# Mutating an antibody against a Burkholderiaceae monooxygenase

Our target was antibiotic biosynthesis monooxygenase (modular protein) from Burkholderiaceae, possibly a single domain of it: MRGIVAKIKVKEGREAEFEVLANGLVTESRREAGCLSYDLWRSDEAREYVFIERYGDEAAAQAHVKSDHYRRIGRQMGALMDGVPTVFRLALLESDAGVATADQVHVSDGYNDSARAMLVARWLNHFGVDDARRLDLGTLGAIQQYVENGVPPPERAA

Our starting antibody Fv, numbered sequentially along each chain: VH: QVQLVQSGAEVKKPGASVKVSCKAFGYDFYYDYIHWVRQAPGQGLEWVGWINPSEESTKYAQKFQGRVTMTRDTSISTAYMELSRLRSDDTAVYYCAREGEYDFLWWLDVWGQGTMVTVSS VL: DIQMTQSPSSVSASVGDRVTIACRASQDISSYLNWYQQRPGKAPQLLIYAANNLQSGVPSRFSGSGSGTDFTLTINSLQPEDFATYYCQQDYTLTATFGGGTKLEIK

Co-folded model of the target and the binder:
């Protein structure tokens, strides 16, 4: 299972226009055979939105970013963005220790996967990360550990 | 490693058609758009259109609407551009190029070597 | 259709010079502008994407700037291999419109 978290800052005054386009992208993306879930979230930060996406495998994730609707709608959304989006490409880490039945319950509740993705986005904001490819390995490892343990960033970030 | 290899030079008479091929190596051809761009002698680059190999969708520059057809054969990782009713001003080098994507950004990162098409009486 | 205008159409310069090439779009294209280098007899090569991001392997003497309608490619301390033609290309729409090109010639 593959995940994508895309954090997007939108130009001031363009939020409503972005939401219309972004919801159109949600609609089209949910029709993809390999798309397991595709959700748009508003962040606690002003003018900040997060796509949280799940795909059955790497090929399905590639099919999404190479689709006609992604390219068409993505260009329109890009004109409304304030800077370059921050995108993380994720692989599901699965628990195996006697949790198979509990995992089946949690799998039926997609909320837990979305909550983890939002926690990643909050930690990236805390560290001021604008480009995930430039994130040092130590910081990445810390974020992964905090997210795995359900630890949120401090509320009073400087 | 990642490369696009095009068919050889063509000489055509006005009114004929030409079909240029572009074979992909070193990546999964199915997912990446192929653009076609031409360059007349001593002139700049002119976009002709693109094809999405996975969805079989195309888009053509308005100038070429009705004369260009882009196709592909995924079993041999090959894209094609056919230009019909050739005129002398269709004489150009025709390039294929792969579209790269990252984080809502697009560019043409891998180019074929070009195919010279000469249209003369 | 978006029109892309490059200036100058050609420039003569010496090794070690600093050169600036301009590209103007007929409408706001945000940062959806790419720069390509084409050496004589060769296919174009991607140089800069999204206005100011260097492609892997491109020397740091190249830089891009601008957003909206006005964009600039700058080459600091020209090298012999930099004498080529440079093209901007918008990809704000699904049509990849190119500028007319700027030929950089050795003086």
């Amino acid at each position: 299972m593959r995940g994508i978290v895309a954090k997007i800052k939108v130009k001031e005054g363009r939020e409503a226009e972005f939401e219309v386009l972004a919801n159109g992208l949600v609609t089209e993306s949910r029709r993809e055979a390999g798309c397991l879930s595709y959700d748009l979230w508003r962040s606690d930060e002003a003018r900040e939105y997060v796509f949280i996406e799940r795909y059955g495998d790497e090929a399905a994730a590639q099919a999404h970013v190479k689709s006609d609707h992604y390219r068409r709608i993505g260009r329109q959304m890009g004109a409304l963005m304030d800077g370059v989006p921050t995108v993380f490409r994720l692989a599901l880490l699965e628990s195996d220790a006697g949790v198979a039945t509990a995992d089946q319950v949690h799998v039926s509740d997609g909320y837990n996967d979305s909550a983890r993705a939002m926690l990643v986005a909050r930690w990236l904001n805390h560290f001021g990360v604008d480009d995930a490819r430039r994130l040092d390995l130590g910081t990445l490892g810390a974020i992964q550990q905090y997210v795995e343990n359900g630890v949120p960033p401090p509320e009073r970030a400087a | 490693q990642v490369q696009l290899v095009q068919s050889g030079a063509e000489v055509k008479k006005p009114g004929a058609s030409v079909k240029v091929s572009c074979k992909a190596f070193g990546y999964d051809f199915y997912y990446d758009y192929i653009h076609w761009v031409r360059q007349a002698p001593g002139q700049g680059l002119e976009w002709v259109g693109w094809i999405n190999p996975s969805e079989e969708s195309t888009k053509y520059a308005q100038k070429f609407q009705g004369r260009v057809t882009m196709t592909r054969d995924t079993s041999i990782s090959t894209a094609y551009m056919e230009l019909s009713r050739l005129r002398s001003d269709d004489t150009a080098v025709y390039y294929c190029a792969r579209e790269g994507e990252y984080d809502f950004l697009w560019w043409l990162d891998v180019w074929g070597q070009g195919t010279m098409v000469t249209v003369s009486s | 259709d978006i029109q892309m205008t490059q200036s100058p159409s050609s420039v003569s310069a010496s090794v070690g010079d600093r050169v600036t090439i301009a590209c103007r779009a007929s409408q706001d294209i945000s940062s959806y502008l790419n720069w390509y280098q084409q050496r004589p007899g060769k296919a174009p090569q991607l140089l800069i994407y999204a206005a100011n991001n260097l492609q892997s392997g491109v020397p740091s003497r190249f830089s891009g700037s601008g957003s909206g309608t006005d964009f600039t490619l700058t080459i600091n301390s020209l090298q012999p291999e930099d004498f080529a033609t440079y093209y901007c290309q918008q990809d704000y729409t699904l049509t990849a419109t190119f500028g007319g090109g700027t030929k950089l010639e050795i003086k």

Every structure and binding outcome here came from computation, with nothing measured experimentally.

## Design 1

Heavy-chain D103N and F104Y were predicted to boost binding, and this design became the reference. In CDR-H3, Asn103 stayed against target Val87 but traded a salt bridge to target Arg89 for a hydrogen bond. Tyr104 kept phenylalanine's place in a largely hydrophobic pocket around target Tyr70, Met77 and Met81, and also reached target Ile8. Fuller packing may have helped, though we cannot credit either mutation alone.

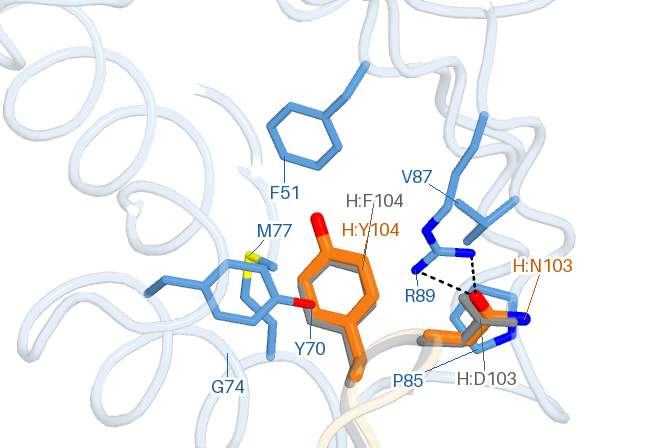
Heavy-chain F104Y and D103N near target Tyr70, Met77, Val87 and Arg89, with old side chains gray, new ones orange and target residues blue. In every panel, a dashed line is a polar contact in that particular model; some don't hold up in repeat predictions, and the text doesn't count them.

## Design 2

Adding heavy-chain Y102P and L105F was predicted to boost binding, giving us a new reference. Tyr102 had rested on target Arg89; Pro102 lay against target Val65 and Tyr70, its backbone hydrogen-bonding to Arg89. Where leucine had grazed target Val84, Phe105 covered target Gly78, Val84 and Pro85. Heavy-chain Glu101 also gained a salt bridge to Arg89. Proline may have stiffened CDR-H3 while phenylalanine buried more surface.

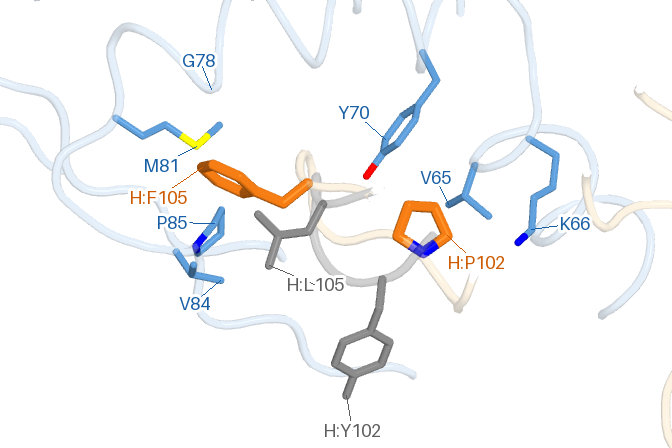
Heavy-chain Y102P and L105F near target Val65, Tyr70, Gly78, Val84 and Pro85.

## Design 3

Heavy-chain E56G and P102Y were predicted to diminish binding, so the reference stood. Position 56, in CDR-H2, made no lasting contact either way. Restoring tyrosine gave up proline's packing against target Val65 and Tyr70, and heavy-chain Glu101 lost its salt bridge to target Arg89. That suggests the proline mattered.

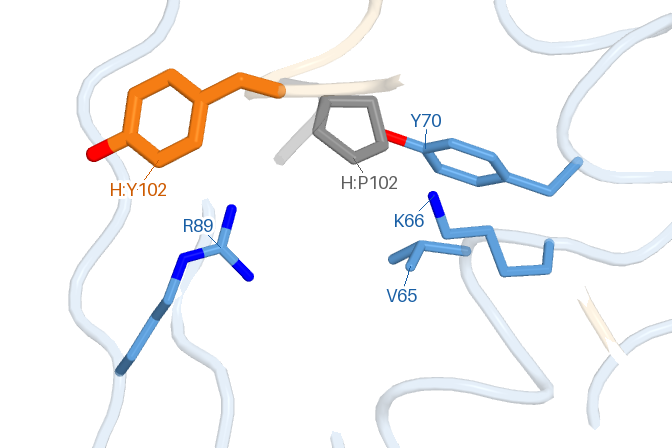
Heavy-chain P102Y near target Val65, Tyr70 and Arg89.

## Design 4

Next came heavy-chain P102D and Y104W, which were predicted to diminish binding sharply and were dropped. Asp102 exchanged proline's packing for salt bridges to target Arg89 and Arg133. Trp104 reached target Ala6 and Phe51 but lost the backbone hydrogen bond to target Tyr70. The new charge pairs apparently could not compensate for an altered loop fit.

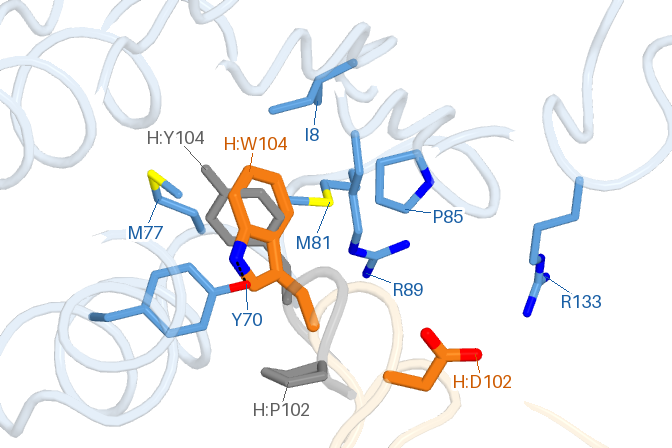
Heavy-chain Y104W and P102D near target Ile8, Tyr70, Arg89 and Arg133.

## Design 5

Pairing heavy-chain D32S with Y104W was predicted to diminish binding greatly, leaving the reference unchanged. In CDR-H1, Ser32 lost aspartate's salt bridge to target Lys66. Trp104 kept all of tyrosine's contacts and added target Ala6 and Phe51. Either the missing charge or strain from the larger ring could have been responsible.

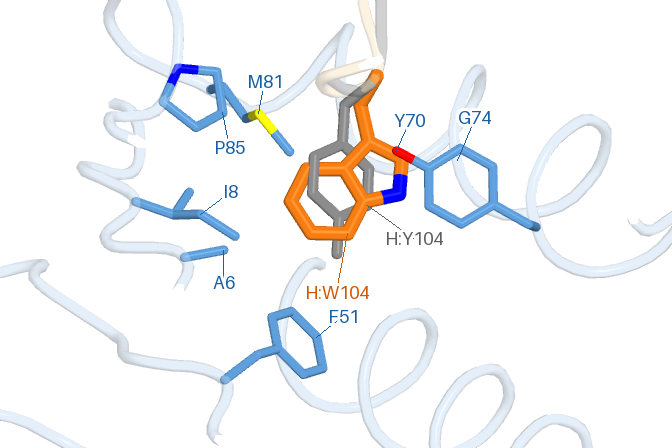
Heavy-chain Y104W near target Ala6, Ile8, Phe51 and Tyr70.

## Design 6

Heavy-chain Y31R with light-chain Y32F was predicted to diminish binding steeply, and neither was kept. In CDR-H1, Arg31 still touched target Ala59 and Gln62 but left Ala63 and Lys66, perhaps repelled by the lysine. In CDR-L1, Phe32 lacked a hydroxyl and lost the hydrogen bonds to the backbone of target Gly74 and Arg75.

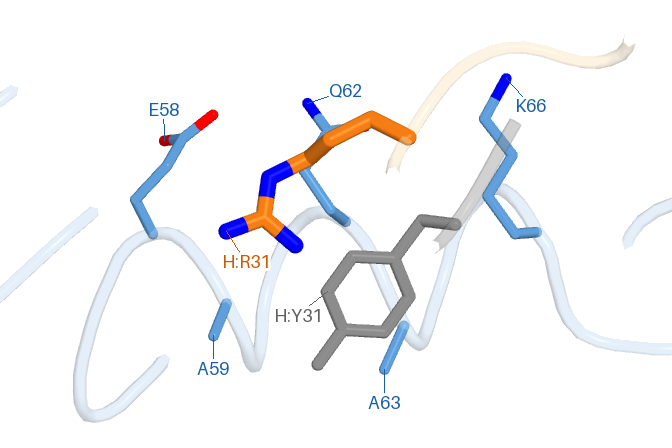
Heavy-chain Y31R near target Ala59, Gln62, Ala63 and Lys66.

## Design 7

Together, heavy-chain Y31R and light-chain S30R were predicted to diminish binding severely, so the reference held. Heavy-chain Tyr31 had lain along the target helix bearing Lys66, and light-chain Ser30 against target Ala79. The mutant could not be placed reliably on the target, so its contacts offer no explanation.

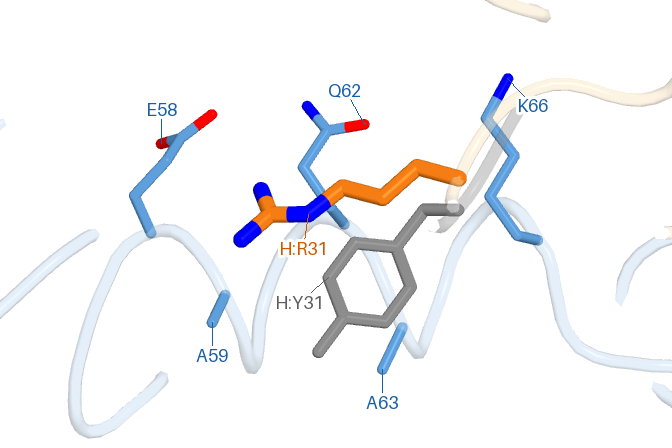
Heavy-chain Y31R with target Glu58, Gln62 and Lys66.

## Design 8

Heavy-chain Y33D and light-chain S30N were predicted to diminish binding and were set aside. Tyr33, in CDR-H1, had packed against target Lys66 and Arg71 and hydrogen-bonded to target Asp68 and Arg71. Aspartate formed salt bridges with both basic residues, but heavy-chain Asp32 lost its own to Lys66. Light-chain Asn30 still met target Ala79. Charge pairing seemed a poor substitute for tyrosine.

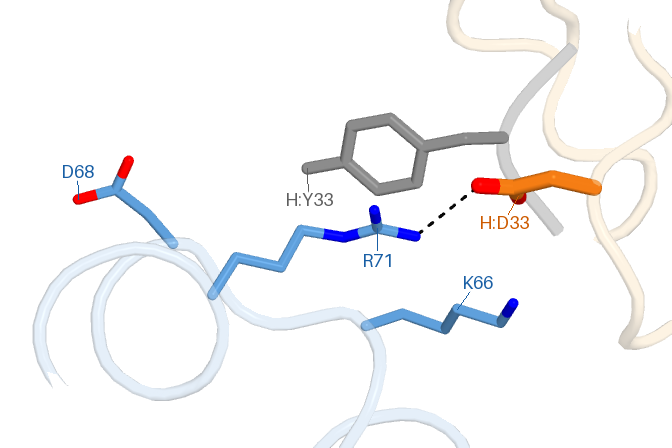
Heavy-chain Y33D near target Lys66, Asp68 and Arg71.

## Design 9

Combining heavy-chain Y33F and P102Y was predicted to diminish binding strongly, and the reference remained. Phe33 stayed against target Arg71 but lost tyrosine's hydrogen bonds and its contact with target Lys66. Tyr102 again missed target Val65 and Tyr70. The drop exceeded that of design 3, which shared P102Y, suggesting a role for the Tyr33 hydroxyl.

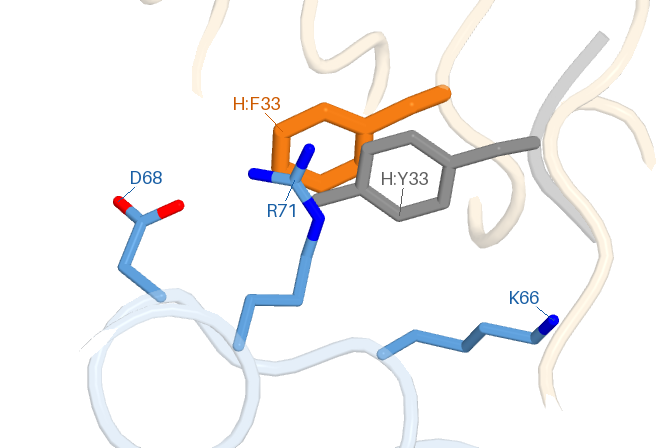
Heavy-chain Y33F near target Lys66, Asp68 and Arg71.

## Design 10

Heavy-chain N103F and light-chain N53K, predicted to diminish binding greatly, went no further. Asn103 only brushed the target in the reference, whereas Phe103 pressed against target Ile4, Val87 and Arg89. However, heavy-chain Phe105 lost target Gly78, and Lys53 in CDR-L2 gave up asparagine's contact with target Val84. The added bulk may have displaced neighbouring residues.

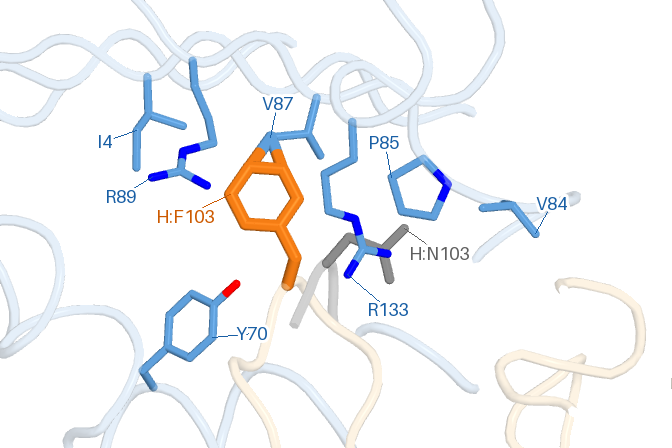
Heavy-chain N103F near target Ile4, Val87 and Arg89.

## Design 11

Heavy-chain N103V plus light-chain Y92T was predicted to diminish binding and was discarded. Val103 gained packing against target Val84 and Val87, while Thr92 in CDR-L3 lost a faint contact with target Ala79. These small shifts do not clearly explain the result.

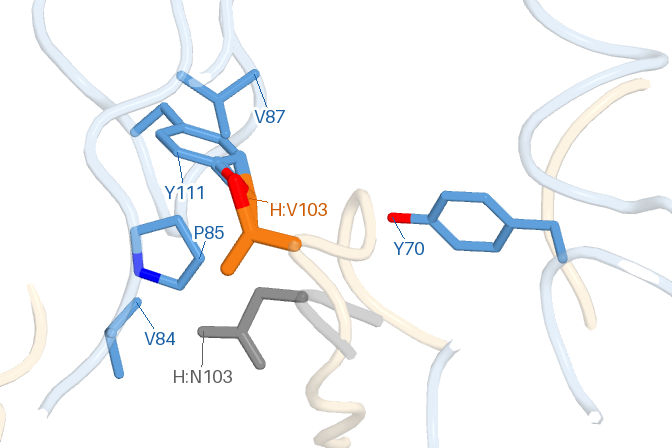
Heavy-chain N103V near target Val84, Pro85 and Val87.

## Design 12

Heavy-chain Y31G and W106Y were predicted to diminish binding sharply, so we kept the reference. Gly31 replaced tyrosine's packing with only a backbone hydrogen bond to target Lys66. In CDR-H3, Tyr106 held target Arg71 and Arg75 but lost tryptophan's reach to target Tyr70 and Gly74. Heavy-chain Tyr104 also lost its backbone bond to Tyr70. The reduced aromatic surface was probably costly.

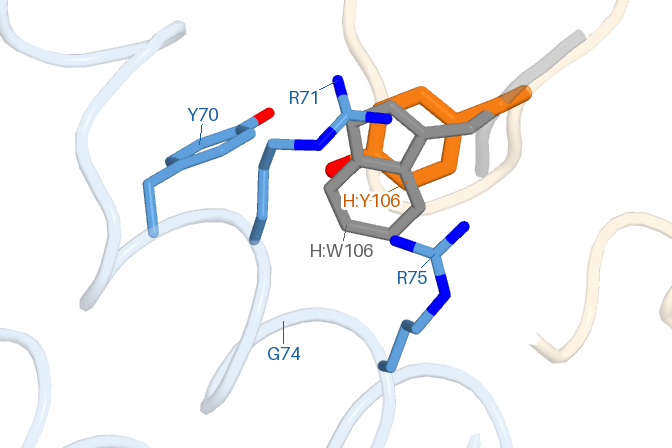
Heavy-chain W106Y near target Tyr70, Arg71, Gly74 and Arg75.

## Design 13

Introducing heavy-chain N52Q and light-chain Y92V was predicted to diminish binding, and neither carried forward. Gln52, in CDR-H2, lost a glancing contact with target Asp68, and light-chain Val92 lost one with target Ala79. Such marginal contacts tell us little about why.

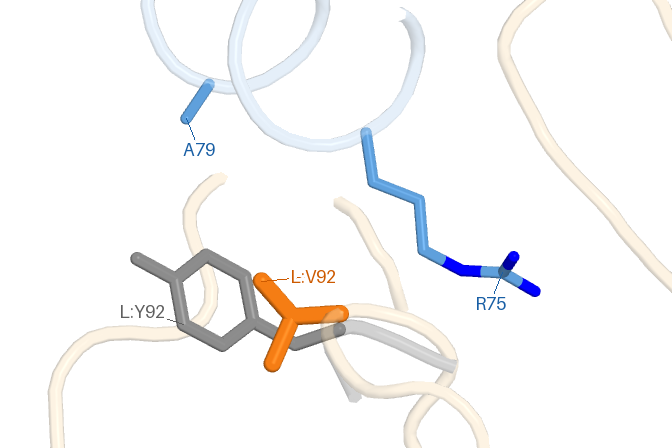
Light-chain Y92V near target Arg75 and Ala79.

## Design 14

Heavy-chain N103G with light-chain L94F was predicted to diminish binding severely, leaving the reference in place. Asn103 had skimmed the target, and Leu94 in CDR-L3 had leaned on target Arg75. No dependable complex emerged, so a loosened loop or crowding by phenylalanine remains conjecture.

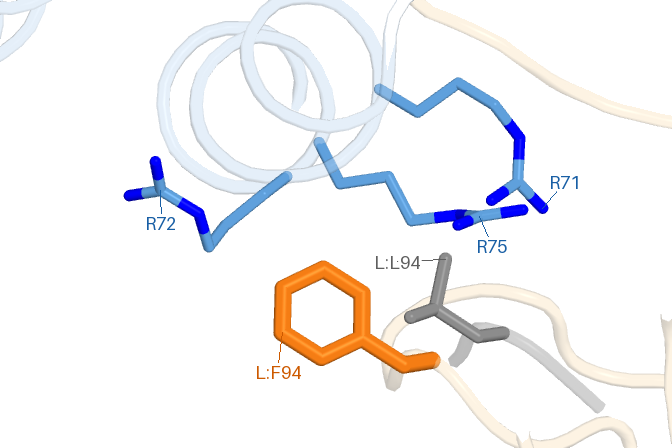
Light-chain L94F with target Arg71, Arg72 and Arg75.

## Design 15

Heavy-chain Y30T with light-chain Y92F was predicted to boost binding, and became the reference. Position 30 in CDR-H1 had no stable target contact before or after, and light-chain Phe92 grazed target Arg75 and Ala79 just as tyrosine had. Heavy-chain Tyr33 gained a hydrogen bond to the backbone of target Lys66, hinting at an indirect effect, but the mutated residues' own contacts do not explain the gain.

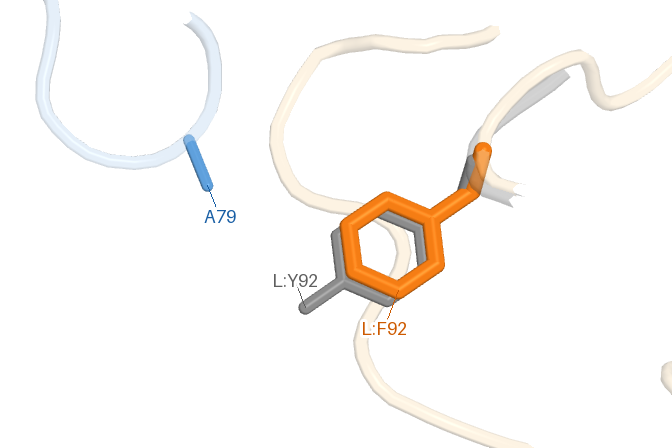
Light-chain Y92F near target Ala79.

## Design 16

Light-chain Y32W and F92L were predicted to diminish binding steeply and were not retained. Trp32 hydrogen-bonded to the backbone of target Gly78 instead of Gly74 and stopped packing against target Arg75, while Leu92 settled against target Ala79. Several heavy-chain contacts vanished too, so the antibody may have shifted on the target.

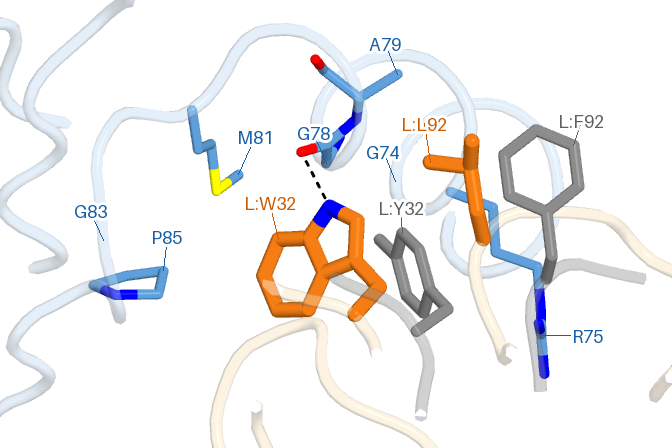
Light-chain Y32W and F92L near target Gly74, Arg75, Gly78 and Ala79.

## What the predictions favor

Design 15 was the best overall, carrying heavy-chain Y30T, Y102P, D103N, F104Y and L105F with light-chain Y92F. Together, these were predicted to boost binding greatly over the start.

Its sequence: VH: QVQLVQSGAEVKKPGASVKVSCKAFGYDFTYDYIHWVRQAPGQGLEWVGWINPSEESTKYAQKFQGRVTMTRDTSISTAYMELSRLRSDDTAVYYCAREGEPNYFWWLDVWGQGTMVTVSS VL: DIQMTQSPSSVSASVGDRVTIACRASQDISSYLNWYQQRPGKAPQLLIYAANNLQSGVPSRFSGSGSGTDFTLTINSLQPEDFATYYCQQDFTLTATFGGGTKLEIK

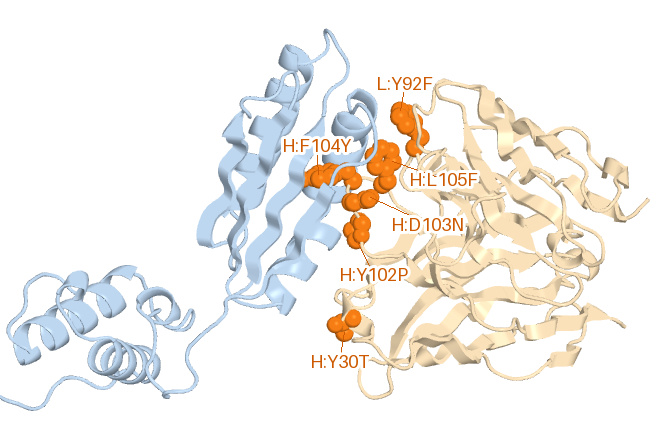
The final complex, with the target pale blue, the antibody pale orange and side chains differing from the start as orange spheres.

So what does this target want? Mutations came in pairs, so our single-position lessons are inferences. The predictions favor an aromatic heavy-chain core: Tyr104 in the target pocket around Ile8, Tyr70, Met77 and Met81, Phe105 over target Val84 and Pro85, and Trp106 along the helix from target Tyr70 to Arg75. Beside these, they favor compact Pro102 and polar Asn103.

Around that core, they favor tyrosines that both pack and hydrogen-bond, at heavy-chain 31 and 33 and light-chain 32, plus phenylalanine at light-chain 92. Acidic side chains complete the modelled interface: heavy-chain Glu99 and Glu101 paired with target Arg71 and Arg89, and light-chain Asp91 with target Arg75.

The predictions disfavor designs with tryptophan at heavy-chain 104 or light-chain 32, replacements for heavy-chain Tyr31, Tyr33, Pro102, Asn103 or Trp106, or a nonaromatic residue at light-chain 92. Above all, they argue against giving up existing packing and hydrogen bonds for extra bulk or new salt bridges.